The target is E4H23_08640, a bacterial protein of the UPF0102 family. Its binding site combines a stretch of strand and loop with a helical segment, where small hydrophobic side chains lie among positive charges.

Target sequence: MDKKTIGLNGEQAAAAYLKNKGFKIIQANYRMAGAEVDIIASTGDILCFIEVKTRKTCDYGAPEAFVTRAKQLKIIRAAKVFSARKPYRQYRVRFDVVSVLRSTDAMACDHLENAFEE

Starting minibinder, 93 residues: MSRRLRRLRRLIRRERRLIRDYKRLLRFTIRQAKIFVIVVAAKWKKATKKERKLWLREIGEMAQAIVDLIDAIKDIKRRLRRDLRRERRERRR

This is the structural model for those sequences.
């Protein structure tokens, strides 16, 4: 696992981590209506809109899960547009954060489910 | 009043709220698409081939989102019409 994450950026590591947890990656880097959603993934009947936070060990000092309310509202708006697509209209929507702690040799991912709500 | 009639009336209220909210979202999405096209037009001459390709893809995605929102509104309107008919029948009981 550590060898496979060498050379990945934080978003790629988060996607790999989520796939290993059994998530289906639907889309990365979704841009809509002035917002950007890093990863869209599903698990069961839940459609997850995921913010990826990449940090170095020496930079770690702020709450890793914190997403400003202004950014939350932009992500929520983009999620509503995406969820209008036919396959996804019946999904329950959730907003998650994946924190990626980058070191020289490895990345560690921490997944905060339901990090914020509308 | 029956429990079924109360449930139908709650569904109808929810469907009306959804239509209102999706129409607002549709208007916002159209406005954002217009702004994006204006910005792309202003930057087009100095843009790289790669930037132009990306921007055209983004415009296409916004157009598709508008189509999807219109279709979602139509779908909710069909459900509302059906549930209104059910509510009328339940009242006559």

Two binder helices face target residues Q27 to G34 and R77 to R89. Each mutant is made from, and compared with, the best design so far, called the reference. All structures, gains, losses and neutral effects here are computed rather than measured.

## Mutant 1: R81K

Binder R81, on helix 2, makes no steady contact with the target. Predicted affinity after R81K stands about level with that of the reference. Lysine keeps the charge and also stays clear of the target, so probably little changes. The starting design remains the reference.

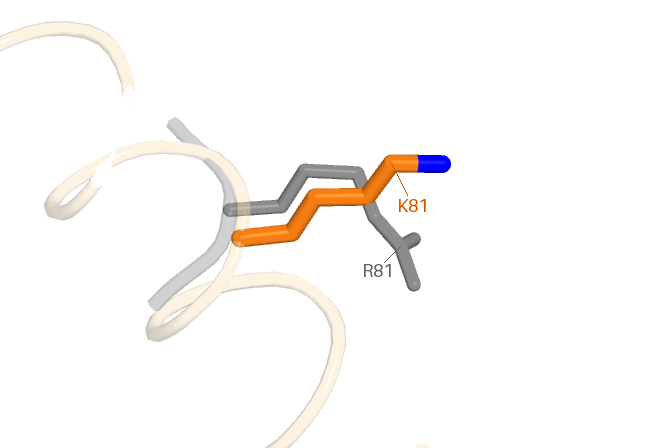
R81K, with the old side chain gray and the new one orange; target residues, blue in other close-ups, are too distant to appear. The close-ups each come from a single predicted structure, whose polar contacts are dashed; the text follows the consensus of the predictions, so the two can differ.

## Mutant 2: E61W/L69Y

On helix 2, binder E61 grazes target R31 and M32, while L69 rests against target A84. All told, the E61W/L69Y mutant is predicted to bind more weakly, and it is dropped. It has no reliable bound arrangement. Two large rings may crowd the interface, but their effects cannot be separated here.

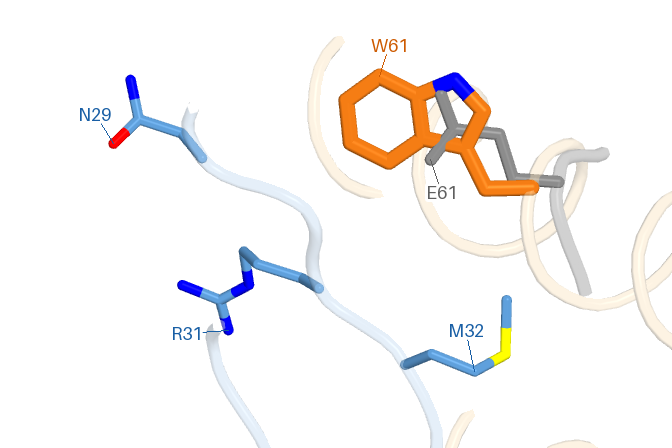
E61W overlaid on the reference pose, with target N29, R31 and M32.

## Mutant 3: D68P

Binder D68 lies against target A84 and R85, and its backbone hydrogen-bonds to target R89. With D68P, the complex is expected to form less readily. The new contacts are uncertain, but proline removes a negative charge near two arginines and may distort helix 2. Aspartate stays.

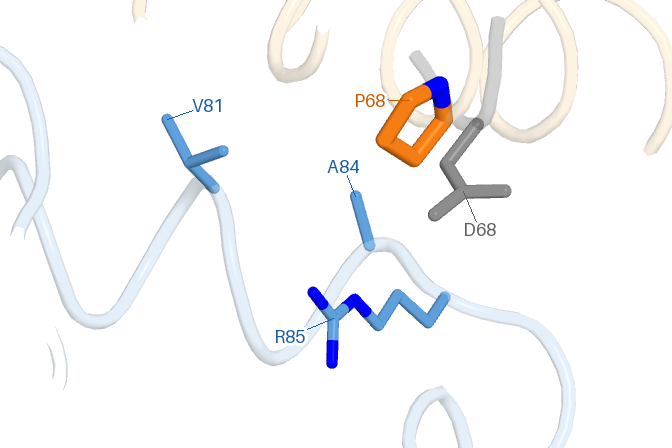
D68P with target V81, A84 and R85.

## Mutant 4: L25M/A65M

Binder L25, on helix 1, contacts target R77, K80 and V81, while A65, on helix 2, meets target M32. Computed affinity after L25M/A65M falls below that of the reference, so neither is kept. The binder cannot be placed with confidence. One or both longer side chains may lack room.

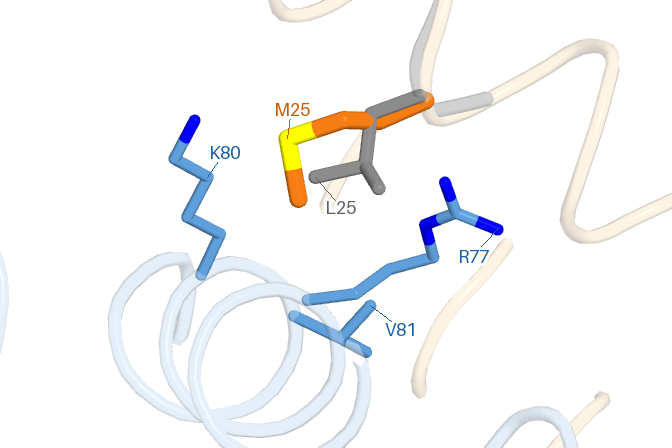
L25M overlaid on the reference pose, with target R77, K80 and V81.

## Mutant 5: L69F

Binder L69, which touches target A84, now changes alone. Overall, the L69F mutant binds more weakly in the prediction, and leucine stays. No dependable pose emerges. Both residues are hydrophobic, so the ring's size or shape is the likely problem.

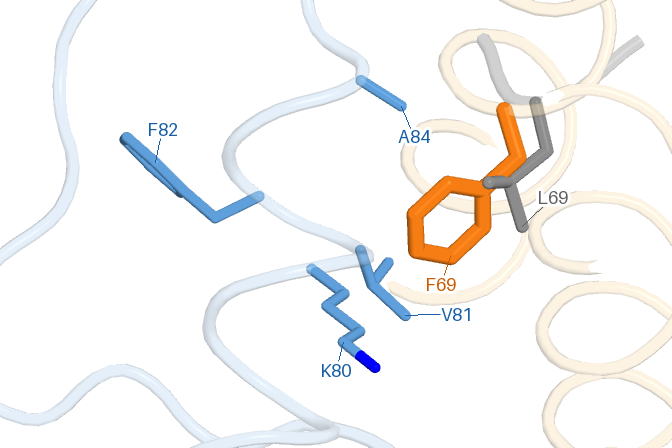
L69F overlaid on the reference pose, with target K80, V81, F82 and A84.

## Mutant 6: Q32Y

Binder Q32, on helix 1, sits against A33 in the target's loop. If the binder takes Q32Y, the complex is predicted to form far more readily, and this mutant becomes the reference.

Tyrosine covers target A33 and G34 and hydrogen-bonds to the G34 backbone. Such small residues probably leave room for a ring while exposing backbone to its hydroxyl. Elsewhere, binder E58 settles against target R31, and binder E61 gains contact with target Y30 and a hydrogen bond to target Q27. Binder D68 loses its backbone bond to target R89.

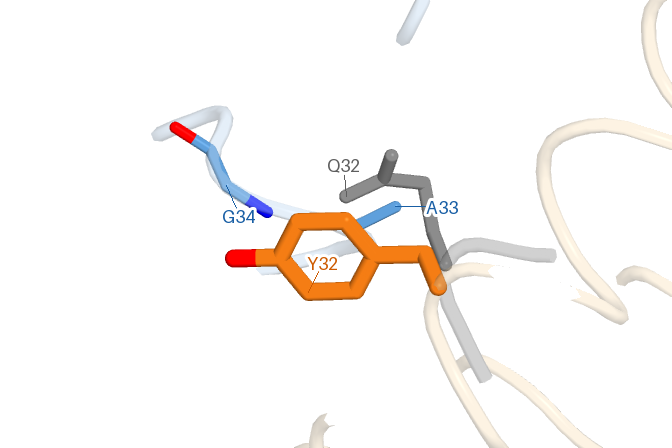
Q32Y with target A33 and G34.

## Mutant 7: E61Q

Binder E61 now bonds to target Q27 and leans on target Y30. Modelled affinity after E61Q roughly matches that of the reference, which is retained. Glutamine only brushes target Q27, Y30, R31 and M32, and binder D68 loses a salt bridge to target R85. The lost contacts seem to contribute little here.

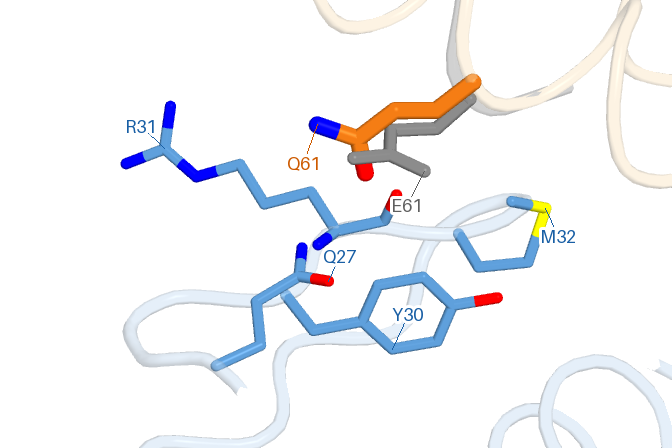
E61Q with target Q27, Y30, R31 and M32.

## Mutant 8: I76T

Binder I76, on helix 2, has no lasting target contact. On balance, the I76T mutant is predicted to bind more strongly and becomes the reference. The smaller, polar threonine makes no steady contact either, so the contacts do not explain the gain.

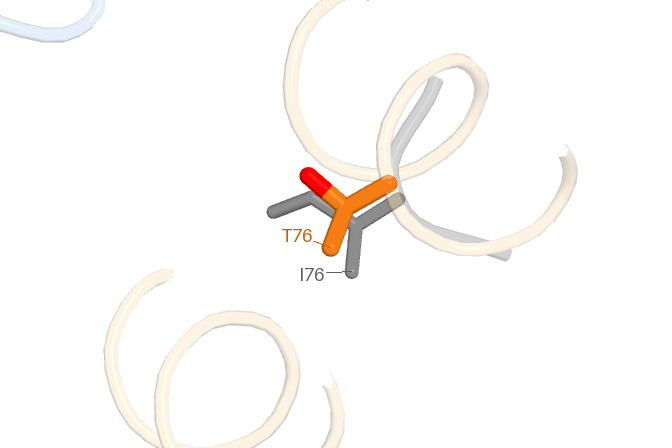
I76T, with no target residue near enough to draw.

## Mutant 9: D75L

Binder D75, on helix 2, only just reaches target R89. With D75L, the complex is expected to form far less readily, so aspartate stays. Leucine touches that arginine just as lightly. Lost charge attraction, which needs no close contact, is a plausible cause.

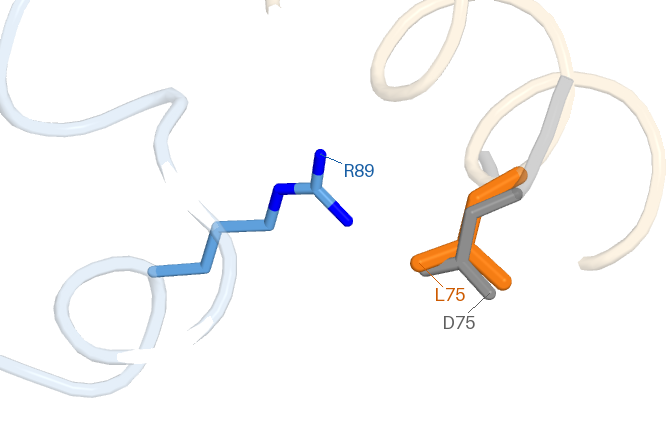
D75L with target R89.

## Mutant 10: L8I/A65G

Binder L8, on helix 1, has no steady target partner, and A65 now only skims target M32 and V81. Predicted affinity after L8I/A65G stands above that of the reference, and both substitutions carry forward.

Contacts at both positions remain similar, but target V81 now rests against binder L69 instead of L25. Glycine usually destabilizes helices, yet removing a methyl group might let this one settle differently. Neither substitution is tested alone, so neither can take the credit.

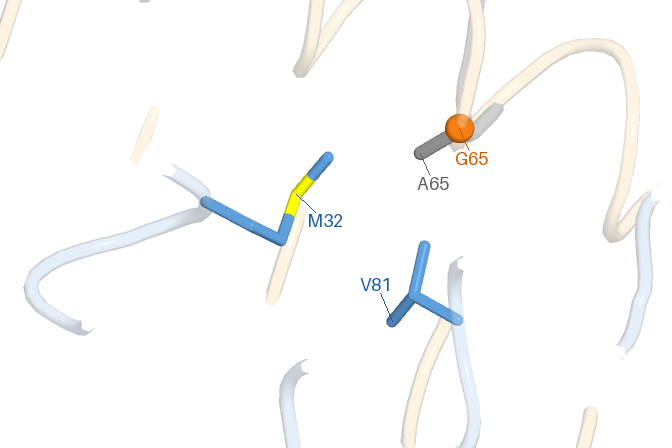
A65G with target M32 and V81.

## Mutant 11: E58S/D68N

On helix 2, binder E58 contacts target R31 and hydrogen-bonds to the target's G34 backbone. Binder D68 touches target A84 and forms a salt bridge with target R85. All told, the E58S/D68N mutant is predicted to bind more weakly and is set aside.

Serine hardly reaches target R31, and asparagine keeps only its packing against target R85. Binder E61 also loses a salt bridge to target R85, and binder M62 loses contact with target A33. Removing two acids probably reduces attraction to this positive surface.

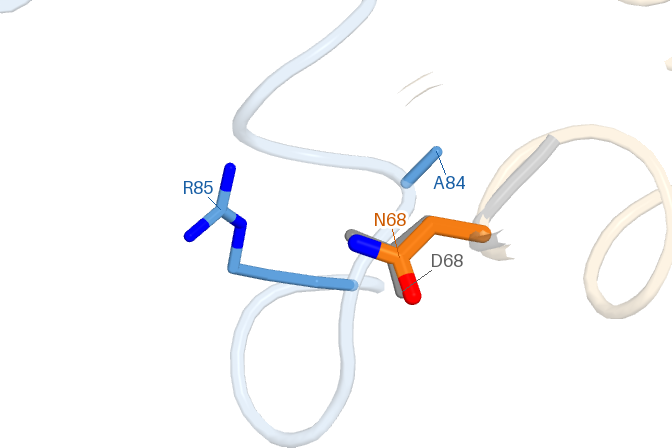
D68N with target A84 and R85.

## Mutant 12: L54I

Binder L54, on helix 2, makes no consistent target contact. If the binder undergoes L54I, the modelled complex forms about as readily. Isoleucine reaches target R31, but touching this flexible side chain apparently adds little. The reference is unchanged.

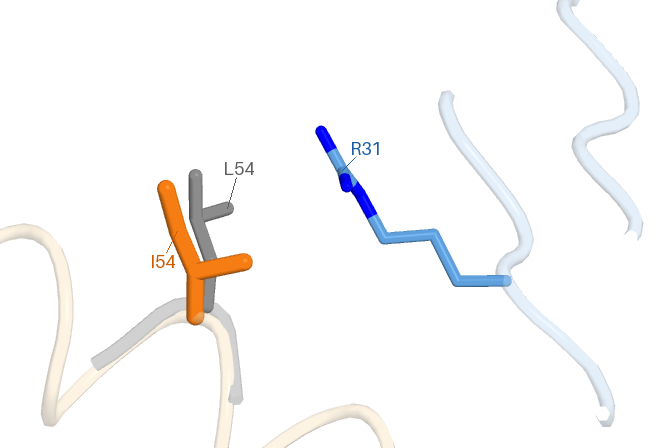
L54I with target R31.

## Mutant 13: D68Q

Binder D68 still touches target A84 and pairs with target R85. Computed affinity after D68Q stands far below that of the reference, and aspartate stays. No trustworthy pose is found. Proline, asparagine and glutamine all remove the charge, suggesting that it matters, and glutamine's extra length may also fit poorly.

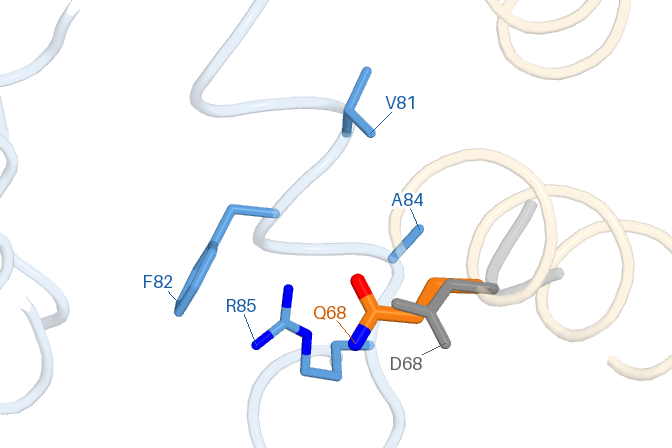
D68Q overlaid on the reference pose, with target V81, F82, A84 and R85.

## Mutant 14: L69Y

Binder L69 now nestles against target V81 and A84. Overall, the L69Y mutant is expected to bind far more weakly and is discarded. Its placement is unresolved. Every mutant with a ring here fares worse, suggesting a space suited to leucine but too tight for aromatics.

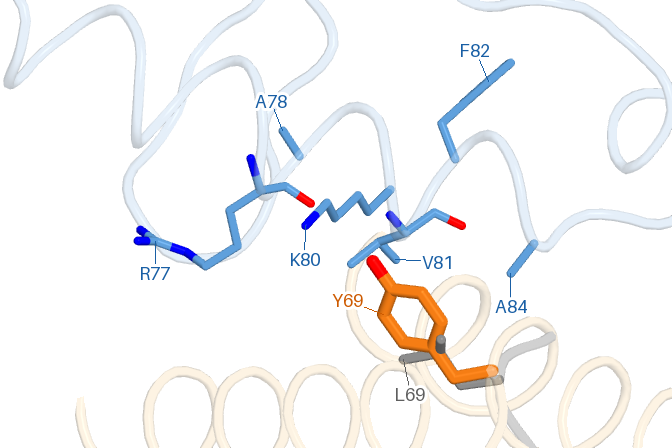
L69Y overlaid on the reference pose, with target residues including K80, V81 and A84.

## Mutant 15: F28D/R57N

Binder F28, on helix 1, lies against target A33 and R77. Binder R57, on helix 2, hydrogen-bonds to the backbone of target A28 and N29. With F28D/R57N, the complex is predicted to form about as readily, and the reference stays. Aspartate makes a salt bridge with target R77, while asparagine has no steady contact. The new charge pair may offset the losses.

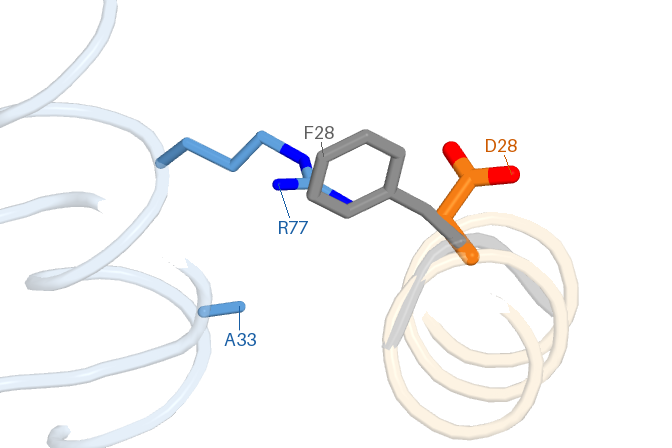
F28D with target A33 and R77.

## Mutant 16: R57T

Binder R57, bonded to the backbone of target A28 and N29, now changes alone. Predicted affinity after R57T is about level with that of the reference, so arginine stays. Threonine makes no lasting target contact, suggesting that those hydrogen bonds are dispensable.

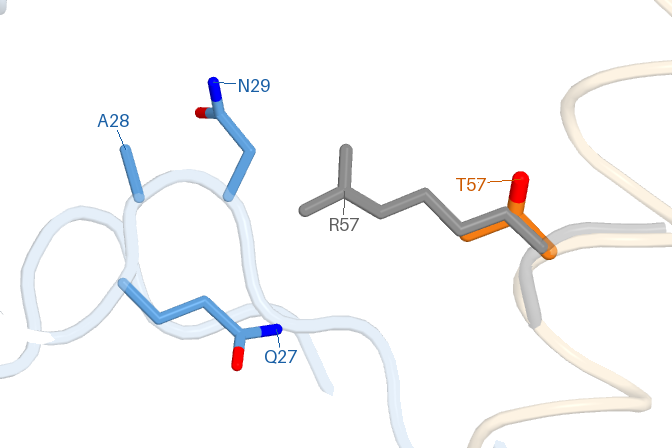
R57T with target Q27, A28 and N29.

## What the target wants

The best design is L8I/Q32Y/A65G/I76T. It has a confidently modelled interface and is predicted to bind far more strongly than the start.

Final sequence: MSRRLRRIRRLIRRERRLIRDYKRLLRFTIRYAKIFVIVVAAKWKKATKKERKLWLREIGEMAQGIVDLIDAIKDTKRRLRRDLRRERRERRR

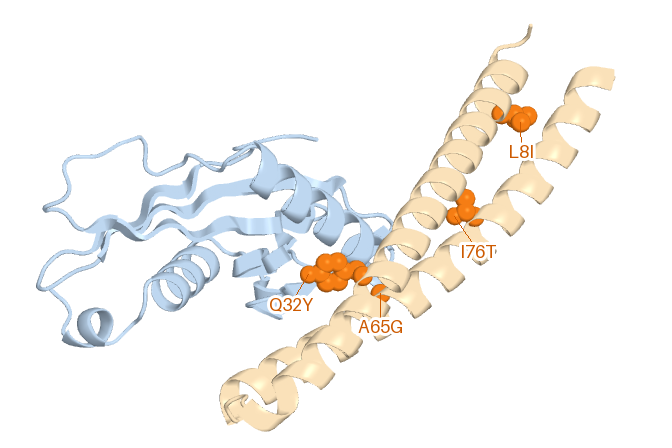
The final complex, with the target pale blue, the binder pale orange and the changed side chains as orange spheres.

The predictions favor tyrosine at binder position 32, covering the target's A33–G34 loop and bonding to its backbone. They also favor leucine at binder position 69, against target V81 and A84, and aspartates at binder positions 68 and 75, which form salt bridges with target R85 and R89 in the final model.

Binder L25 and M62 add hydrophobic packing, and E58 and D71 place acids beside target arginines, though none is tested alone. Binder T76 and the I8/G65 pair are favored for unclear reasons, while positions 28, 54, 57, 61 and 81 tolerate at least some change.

The predictions argue against aromatic rings at binder position 69, paired methionines at 25 and 65, and removing the negative charge at 68 or 75.